# Tuning a helical minibinder against a DUF732 protein

The target is a DUF732 domain-containing protein from Actinomycetes, and the sequence used here may cover just one domain.

Target: MKNRCGAAASAVLTVMSIGWATPAHADVDTDFANTLHGFGIYGQRDYNAWLAKIACRRLSTGVDADASQSAVFLSRNLARTMNTGQVWQFLGTAVSLYCPQHTAALAEMSGDRR

Starting binder, 71 residues: EEMITAKEALEMLKKAKAEGDLSENQRELFNDMIAYQEDIVEEVENGEEPEVEELSEEKVRNMIEQVLYPQ

Folding the sequences together gives this model.
């Protein structure tokens, strides 16, 4: 990389465009953890992400017939200190990030709690 | 530190389920984890690029321990 043609033209523009190099796409599991922290939901990032993906699969395959059953599933596998509102916040965030096709199922259930 | 394959992670989950003295709830969760991981293995074996993070043996072990010894 020492004797390059054309290096002079790109050096200035590189500083402008690549100065904050496209960050590795903020991975969705980190985005999930950060959103949960805003709700006061903590725990191991990888476990929570995995549990969210499993909840999505359970909805897709019909193991959970509705979002209420998904919330029950999550409540028995998340910290016992989480209140019901936090469980729904977990589920809502999980669906929005990992399985947005199920957002309508959440809207039907959350309508009772608005 | 050490990355493992999707198939190796699946085998760890199956072993943990077989060796554990599991409650019904724990067994159900292991079944869900195994089914999820089986889907990943199938995607890899079909030459697809699944959207999953690289797994280490430590990460899989930690997740199994969280199931067995919930806080």

The target's site is mostly helical. Y47, W50, L51, I54 and F73 form a hydrophobic surface, accompanied by basic K53, R57, R58 and R76, acidic D27, D29 and D46, and polar Q44 and N77. The binder meets it mainly through its second and third helices.

All structures and binding changes here are computed, with no experimental measurement behind them. Each variant is built on, and compared with, the working design, meaning the best one so far. Substitutions always refer to the binder.

## 1. L13W + L29Y

L13, in the first helix, rests against target W50, while L29, in the second, contacts target F73 and N77. With both made aromatic, the modelled interface deteriorates.

W13 finds no lasting partner, and Y29 lies against target Y47, L51 and I54 instead. The larger rings may not fit where the leucines sit.

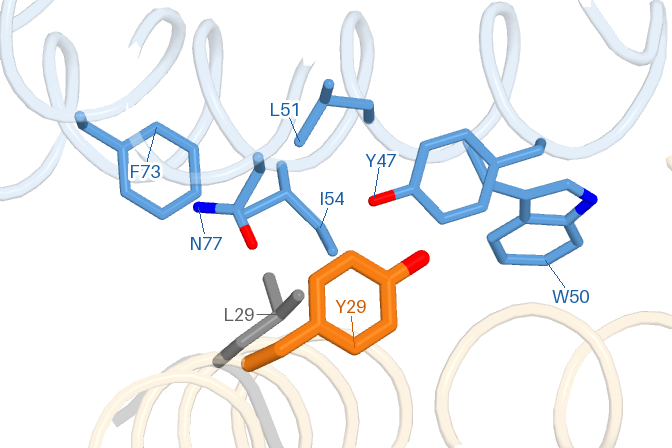
L29Y near target Y47, L51, I54, F73 and N77, with the old side chain gray, the new one orange and target residues blue. These views use one predicted model apiece and draw its polar contacts as dashes; a bond that most other predictions lack is treated as absent in the text.

## 2. E28S + D32L

These second-helix acids form salt bridges, E28 with target R76 and D32 with target R58. D32 also leans on target I54. Replacing them brings a large predicted loss.

S28 loses touch with the target. L32 contacts target I54, R58 and F73, but hydrophobic contact apparently cannot make up for the missing charge pairs.

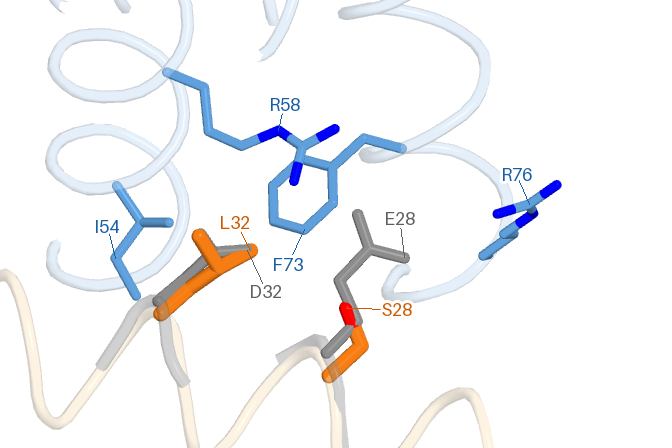
E28S and D32L beside target I54, R58, F73 and R76.

## 3. L29S + K59V

L29 sits against target F73 and N77, and K59, in the third helix, pairs with target D46. The combination is predicted to be very damaging.

S29 hydrogen-bonds to target N77 but leaves F73, while V59 touches D46 without a salt bridge. The binder also shifts, losing contacts with target I54. Either substitution could be responsible.

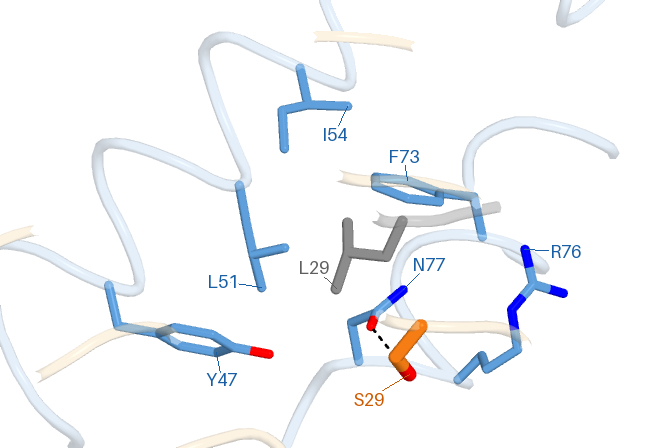
L29S with target Y47, L51, I54, F73, R76 and N77.

## 4. E28W + Q37Y

E28 pairs with target R76, whereas Q37, further along the second helix, only grazes target W50. The result is a predicted loss.

Y37 lies against target W50 and hydrogen-bonds to it, but binder Y36 loses its own contact with that ring. W28 has no stable partner, so the lost salt bridge may outweigh anything gained.

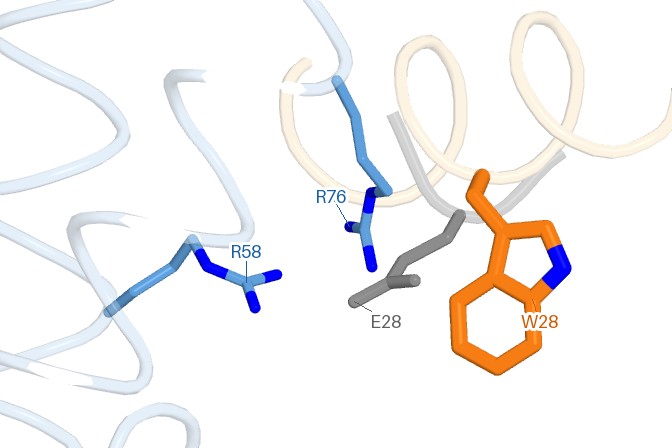
E28W near target R58 and R76.

## 5. D32S + V67Y

D32 bridges to target R58, and V67, in the third helix, brushes target Y47. Here the modelled interface deteriorates sharply.

Y67 makes fuller contact with target Y47, while S32 touches F73 and hydrogen-bonds to R58. A neutral hydroxyl is probably a poor stand-in for the carboxylate, though the tyrosine could share the blame.

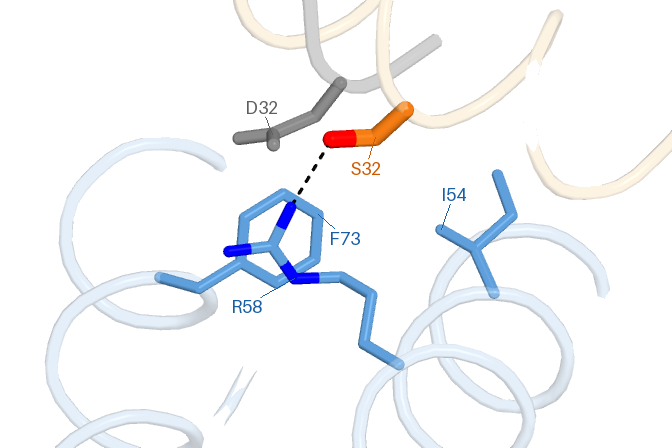
D32S among target I54, R58 and F73.

## 6. D32N + D39R

D32 and D39, both in the second helix, pair with target R58 and R57 respectively. Changing them together produces a large predicted loss.

No reliable binding arrangement emerges, so the new contacts are unknown. Neutralizing one acid and reversing the charge of the other plausibly leaves this face mismatched with the target's arginines.

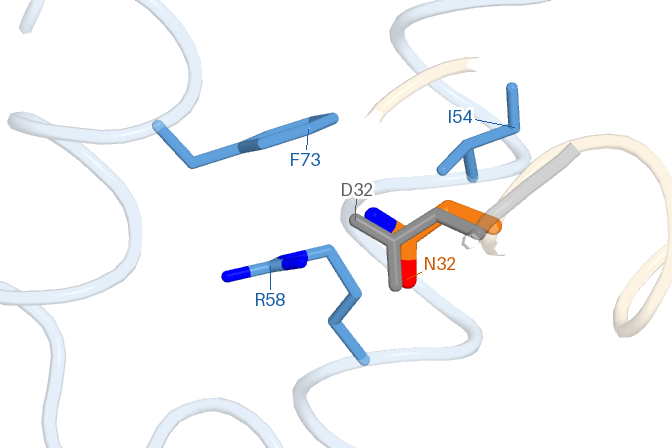
D32N alongside target I54, R58 and F73.

## 7. E28Y + L29I

E28 holds target R76, and neighbouring L29 contacts target F73 and N77. This pair of substitutions is predicted to be highly damaging.

Y28 only skims R76, and I29 keeps N77 but loses F73. Isoleucine branches closer to the backbone than leucine, so shape may matter here as well as hydrophobicity.

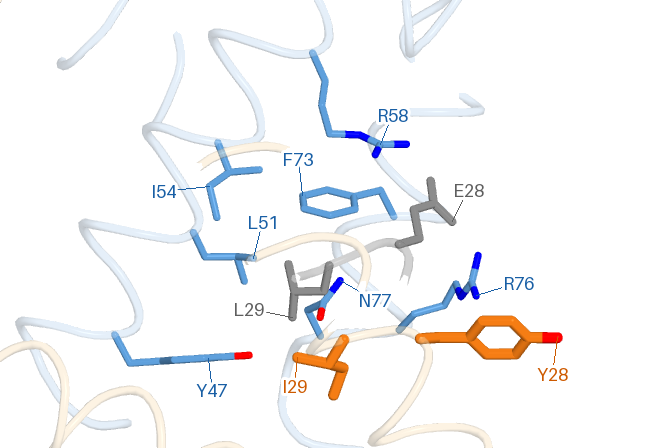
E28Y and L29I with nearby target residues including R58, F73, R76 and N77.

## 8. M33A + A35G

In the middle of the second helix, M33 contacts target W50 and I54, and A35 lightly touches target R57. With both trimmed, the modelled interface improves, and this becomes the working design.

A33 retains target W50 but gives up I54, G35 stays marginal, and binder V67 now reaches W50. Less bulk may let the helices settle around the tryptophan, although neither substitution can be credited alone.

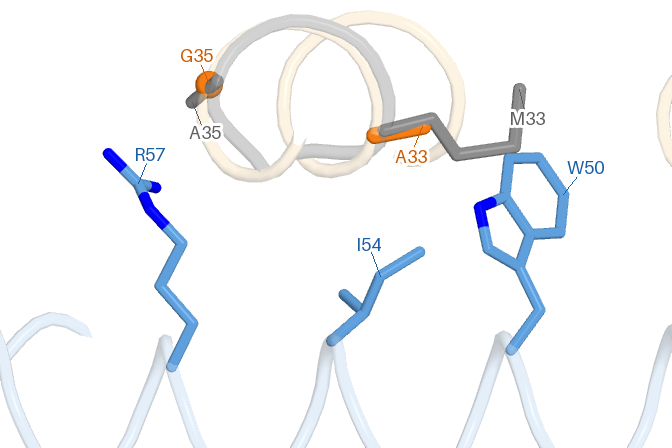
M33A and A35G near target W50, I54 and R57.

## 9. N25E + D39S

N25, early in the second helix, hydrogen-bonds to target R76, including its backbone, and to N77. D39 pairs with target R57. A large predicted loss follows.

E25 only grazes target R76 and R80, and S39 scarcely reaches R57. Binder E28 also loses a salt bridge it has in the working design, to target R58. Simply placing an acid near arginines seems not to replace well-positioned polar bonds.

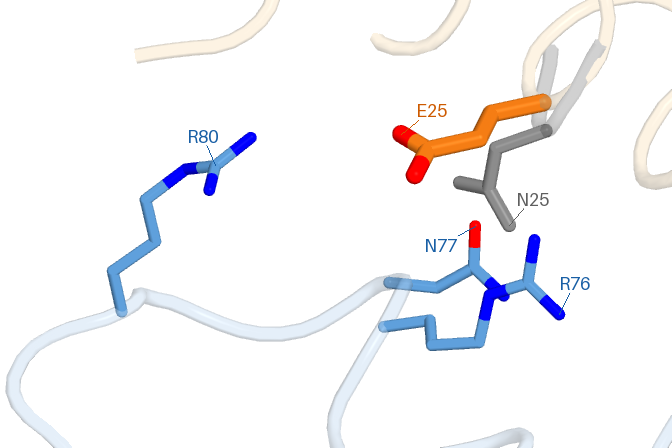
N25E beside target R76, N77 and R80.

## 10. L13F + D32E

L13 contacts target W50, and D32 contacts target I54 and R58. Both substitutions are chemically conservative. The modelled interface deteriorates markedly.

F13 makes only glancing contact with W50, while E32 keeps the aspartate's partners and adds a salt bridge to target R57. The contacts do not readily explain so large a drop, though a poorly fitting ring or an overlong acid might.

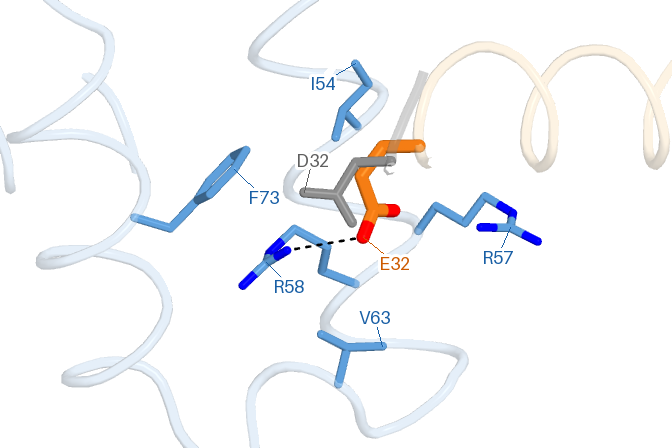
D32E with target I54, R57, R58, V63 and F73.

## 11. N25H + L29Q

N25 hydrogen-bonds to target R76 and N77, and L29, a helical turn away, rests against F73 and N77. Together the substitutions are predicted to be severely damaging.

H25 keeps only the bond to the R76 backbone. Q29 hydrogen-bonds to target Y47 and N77 but abandons F73, and binder D32 loses close contact with target I54 and R58. The new polar bonds apparently fail to compensate.

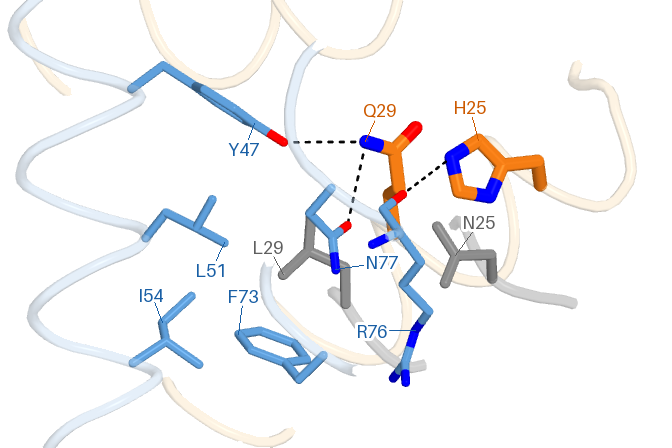
N25H and L29Q among target Y47, L51, I54, F73, R76 and N77.

## 12. L13H + N25S + D32P

L13 touches target W50, N25 bonds to target R76 and N77, and D32 pairs with target R58. The predicted loss is large.

The binder's placement is too uncertain to assign contacts. Proline lacks the backbone NH that a helix needs and may distort this one, but the other substitutions also remove interacting side chains.

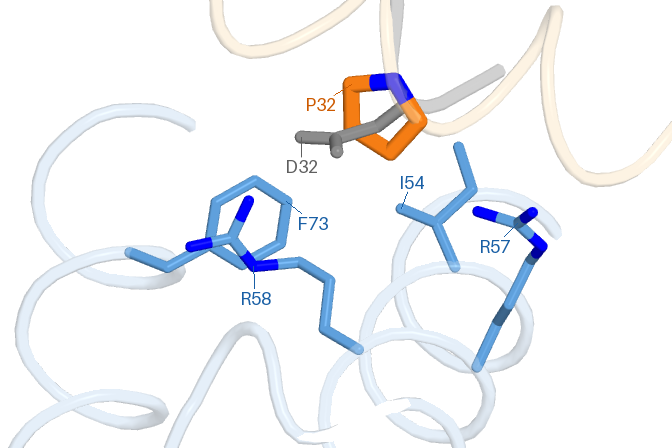
D32P near target I54, R57, R58 and F73, with the variant laid onto the earlier design's pose.

## 13. G35Y + E53Y + E54W

G35 skims target R57. In a binder loop, E53 pairs with target K53 while lying near the like-charged target D29, and E54 has no regular partner. With all three made aromatic, the modelled interface deteriorates steeply.

W54 lies against target W50 and K53, Y53 only brushes K53, and Y35 makes no lasting contact. The binder shifts and its L13 leaves W50, suggesting that the added bulk disturbs the existing fit.

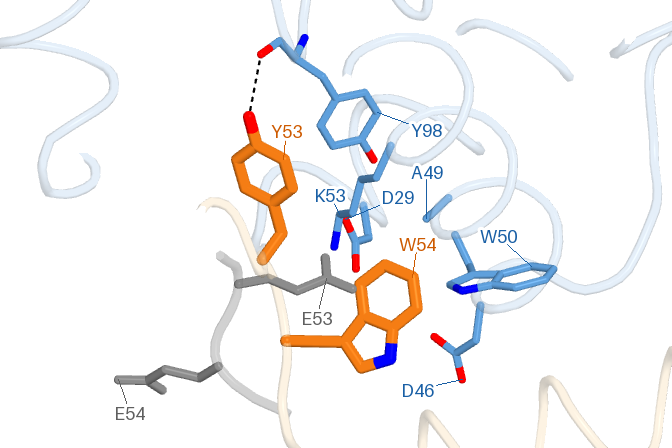
E53Y and E54W near target D29, D46, W50 and K53, with the old binder laid onto the new pose.

## 14. Q37M + I40T

Neither Q37 nor I40, both in the second helix, consistently touches the target in the working design. Substituting them gives a predicted gain, and both changes are carried forward.

M37 settles against target W50, while T40 has no stable partner. The binder shifts, and its K59 gains salt bridges to target D27 and D29 and a backbone hydrogen bond with W50, although D32 loses some contact with target R58. Flexible, nonpolar methionine plausibly suits the indole ring, but its effect is not isolated.

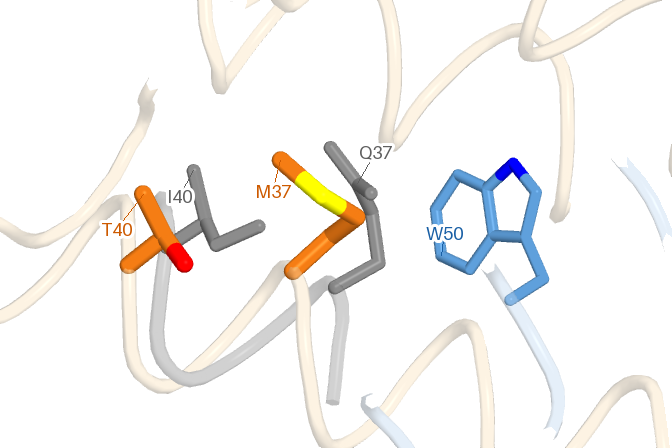
Q37M and I40T with target W50.

## 15. Y36F + Q66L

Y36, in the second helix, lies against target W50, K53 and R57. Q66, in the third, contacts target Q44 and Y47. Removing their polar groups is predicted to be damaging.

L66 keeps both partners, but F36 loses W50. Binder A33 also leaves W50, and K59 loses its bridges to target D27 and D29, despite new contacts elsewhere. The hydroxyl or the amide may help hold the binder in register.

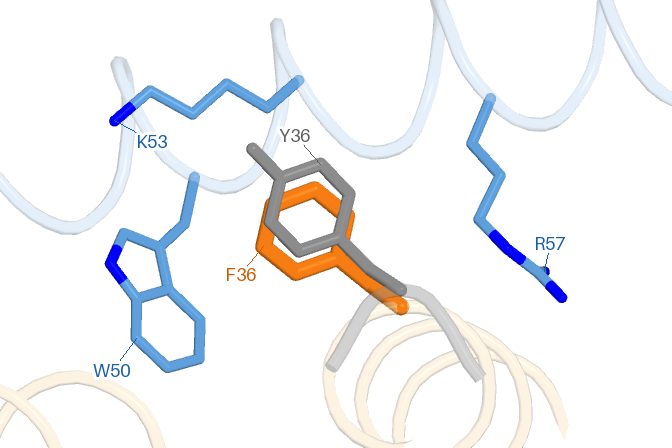
Y36F beside target W50, K53 and R57.

## 16. E2L + G20A + E43K

E2 and G20 sit in binder loops and E43 in the second helix, none in sustained contact with the target. The combination is predicted to be advantageous and becomes the working design.

The new residues also stay off the interface, so contacts do not explain the gain. An effect on the binder's own fold or overall charge is possible.

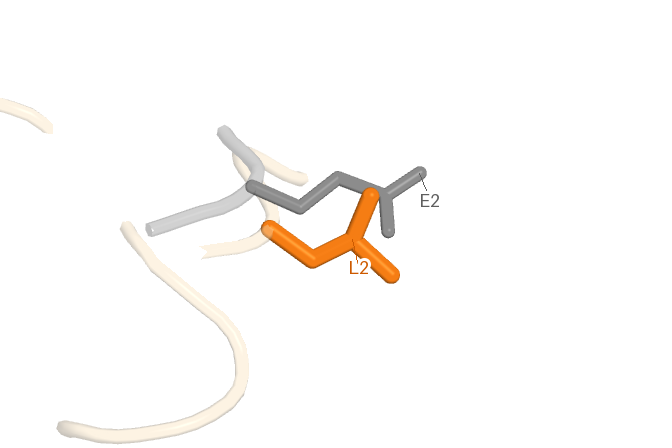
E2L, with no target residue close enough to be drawn.

## What this target wants from a binder

The best design is variant 16, which carries E2L + G20A + M33A + A35G + Q37M + I40T + E43K. It shows a large predicted gain over the start, and its interface is modelled with confidence.

Final binder: ELMITAKEALEMLKKAKAEADLSENQRELFNDAIGYMEDTVEKVENGEEPEVEELSEEKVRNMIEQVLYPQ

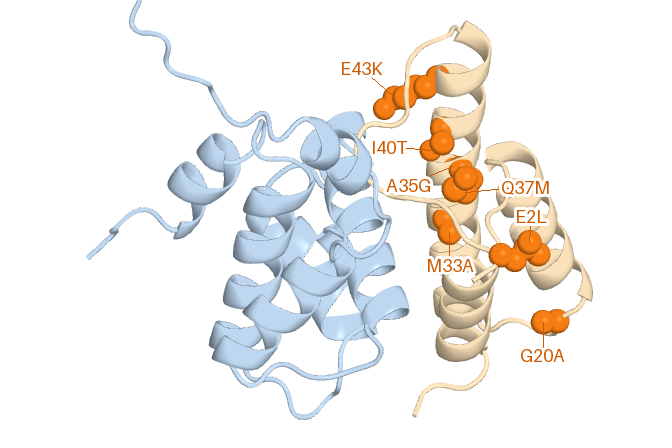
The final complex, with the target pale blue, the binder pale orange and side chains that differ from the start as orange spheres.

The predictions favor a second helix that matches the target's arginines: E28 for R58 and R76, D32 for R58, and D39 for R57. They also favor the binder's N25 amide bonding to target R76 and N77, and leucine at 29, whose replacements all lose target F73 wherever they touch the site.

Around target W50, the preferred binder has L13, a small A33, Y36, M37 and M63, with G35 nearby offering its backbone to target R57. On the third helix, positively charged K59 meets target D27 and D29, polar N62 and Q66 lie near target Q44, and V67 contacts target Y47.

The models argue against neutralizing the second-helix acids, putting rings at binder positions 13, 28 or 29, loading the loop at 53 and 54 with aromatics, or placing proline in the binding helix. Since every variant combines substitutions, these position-by-position preferences remain inferences.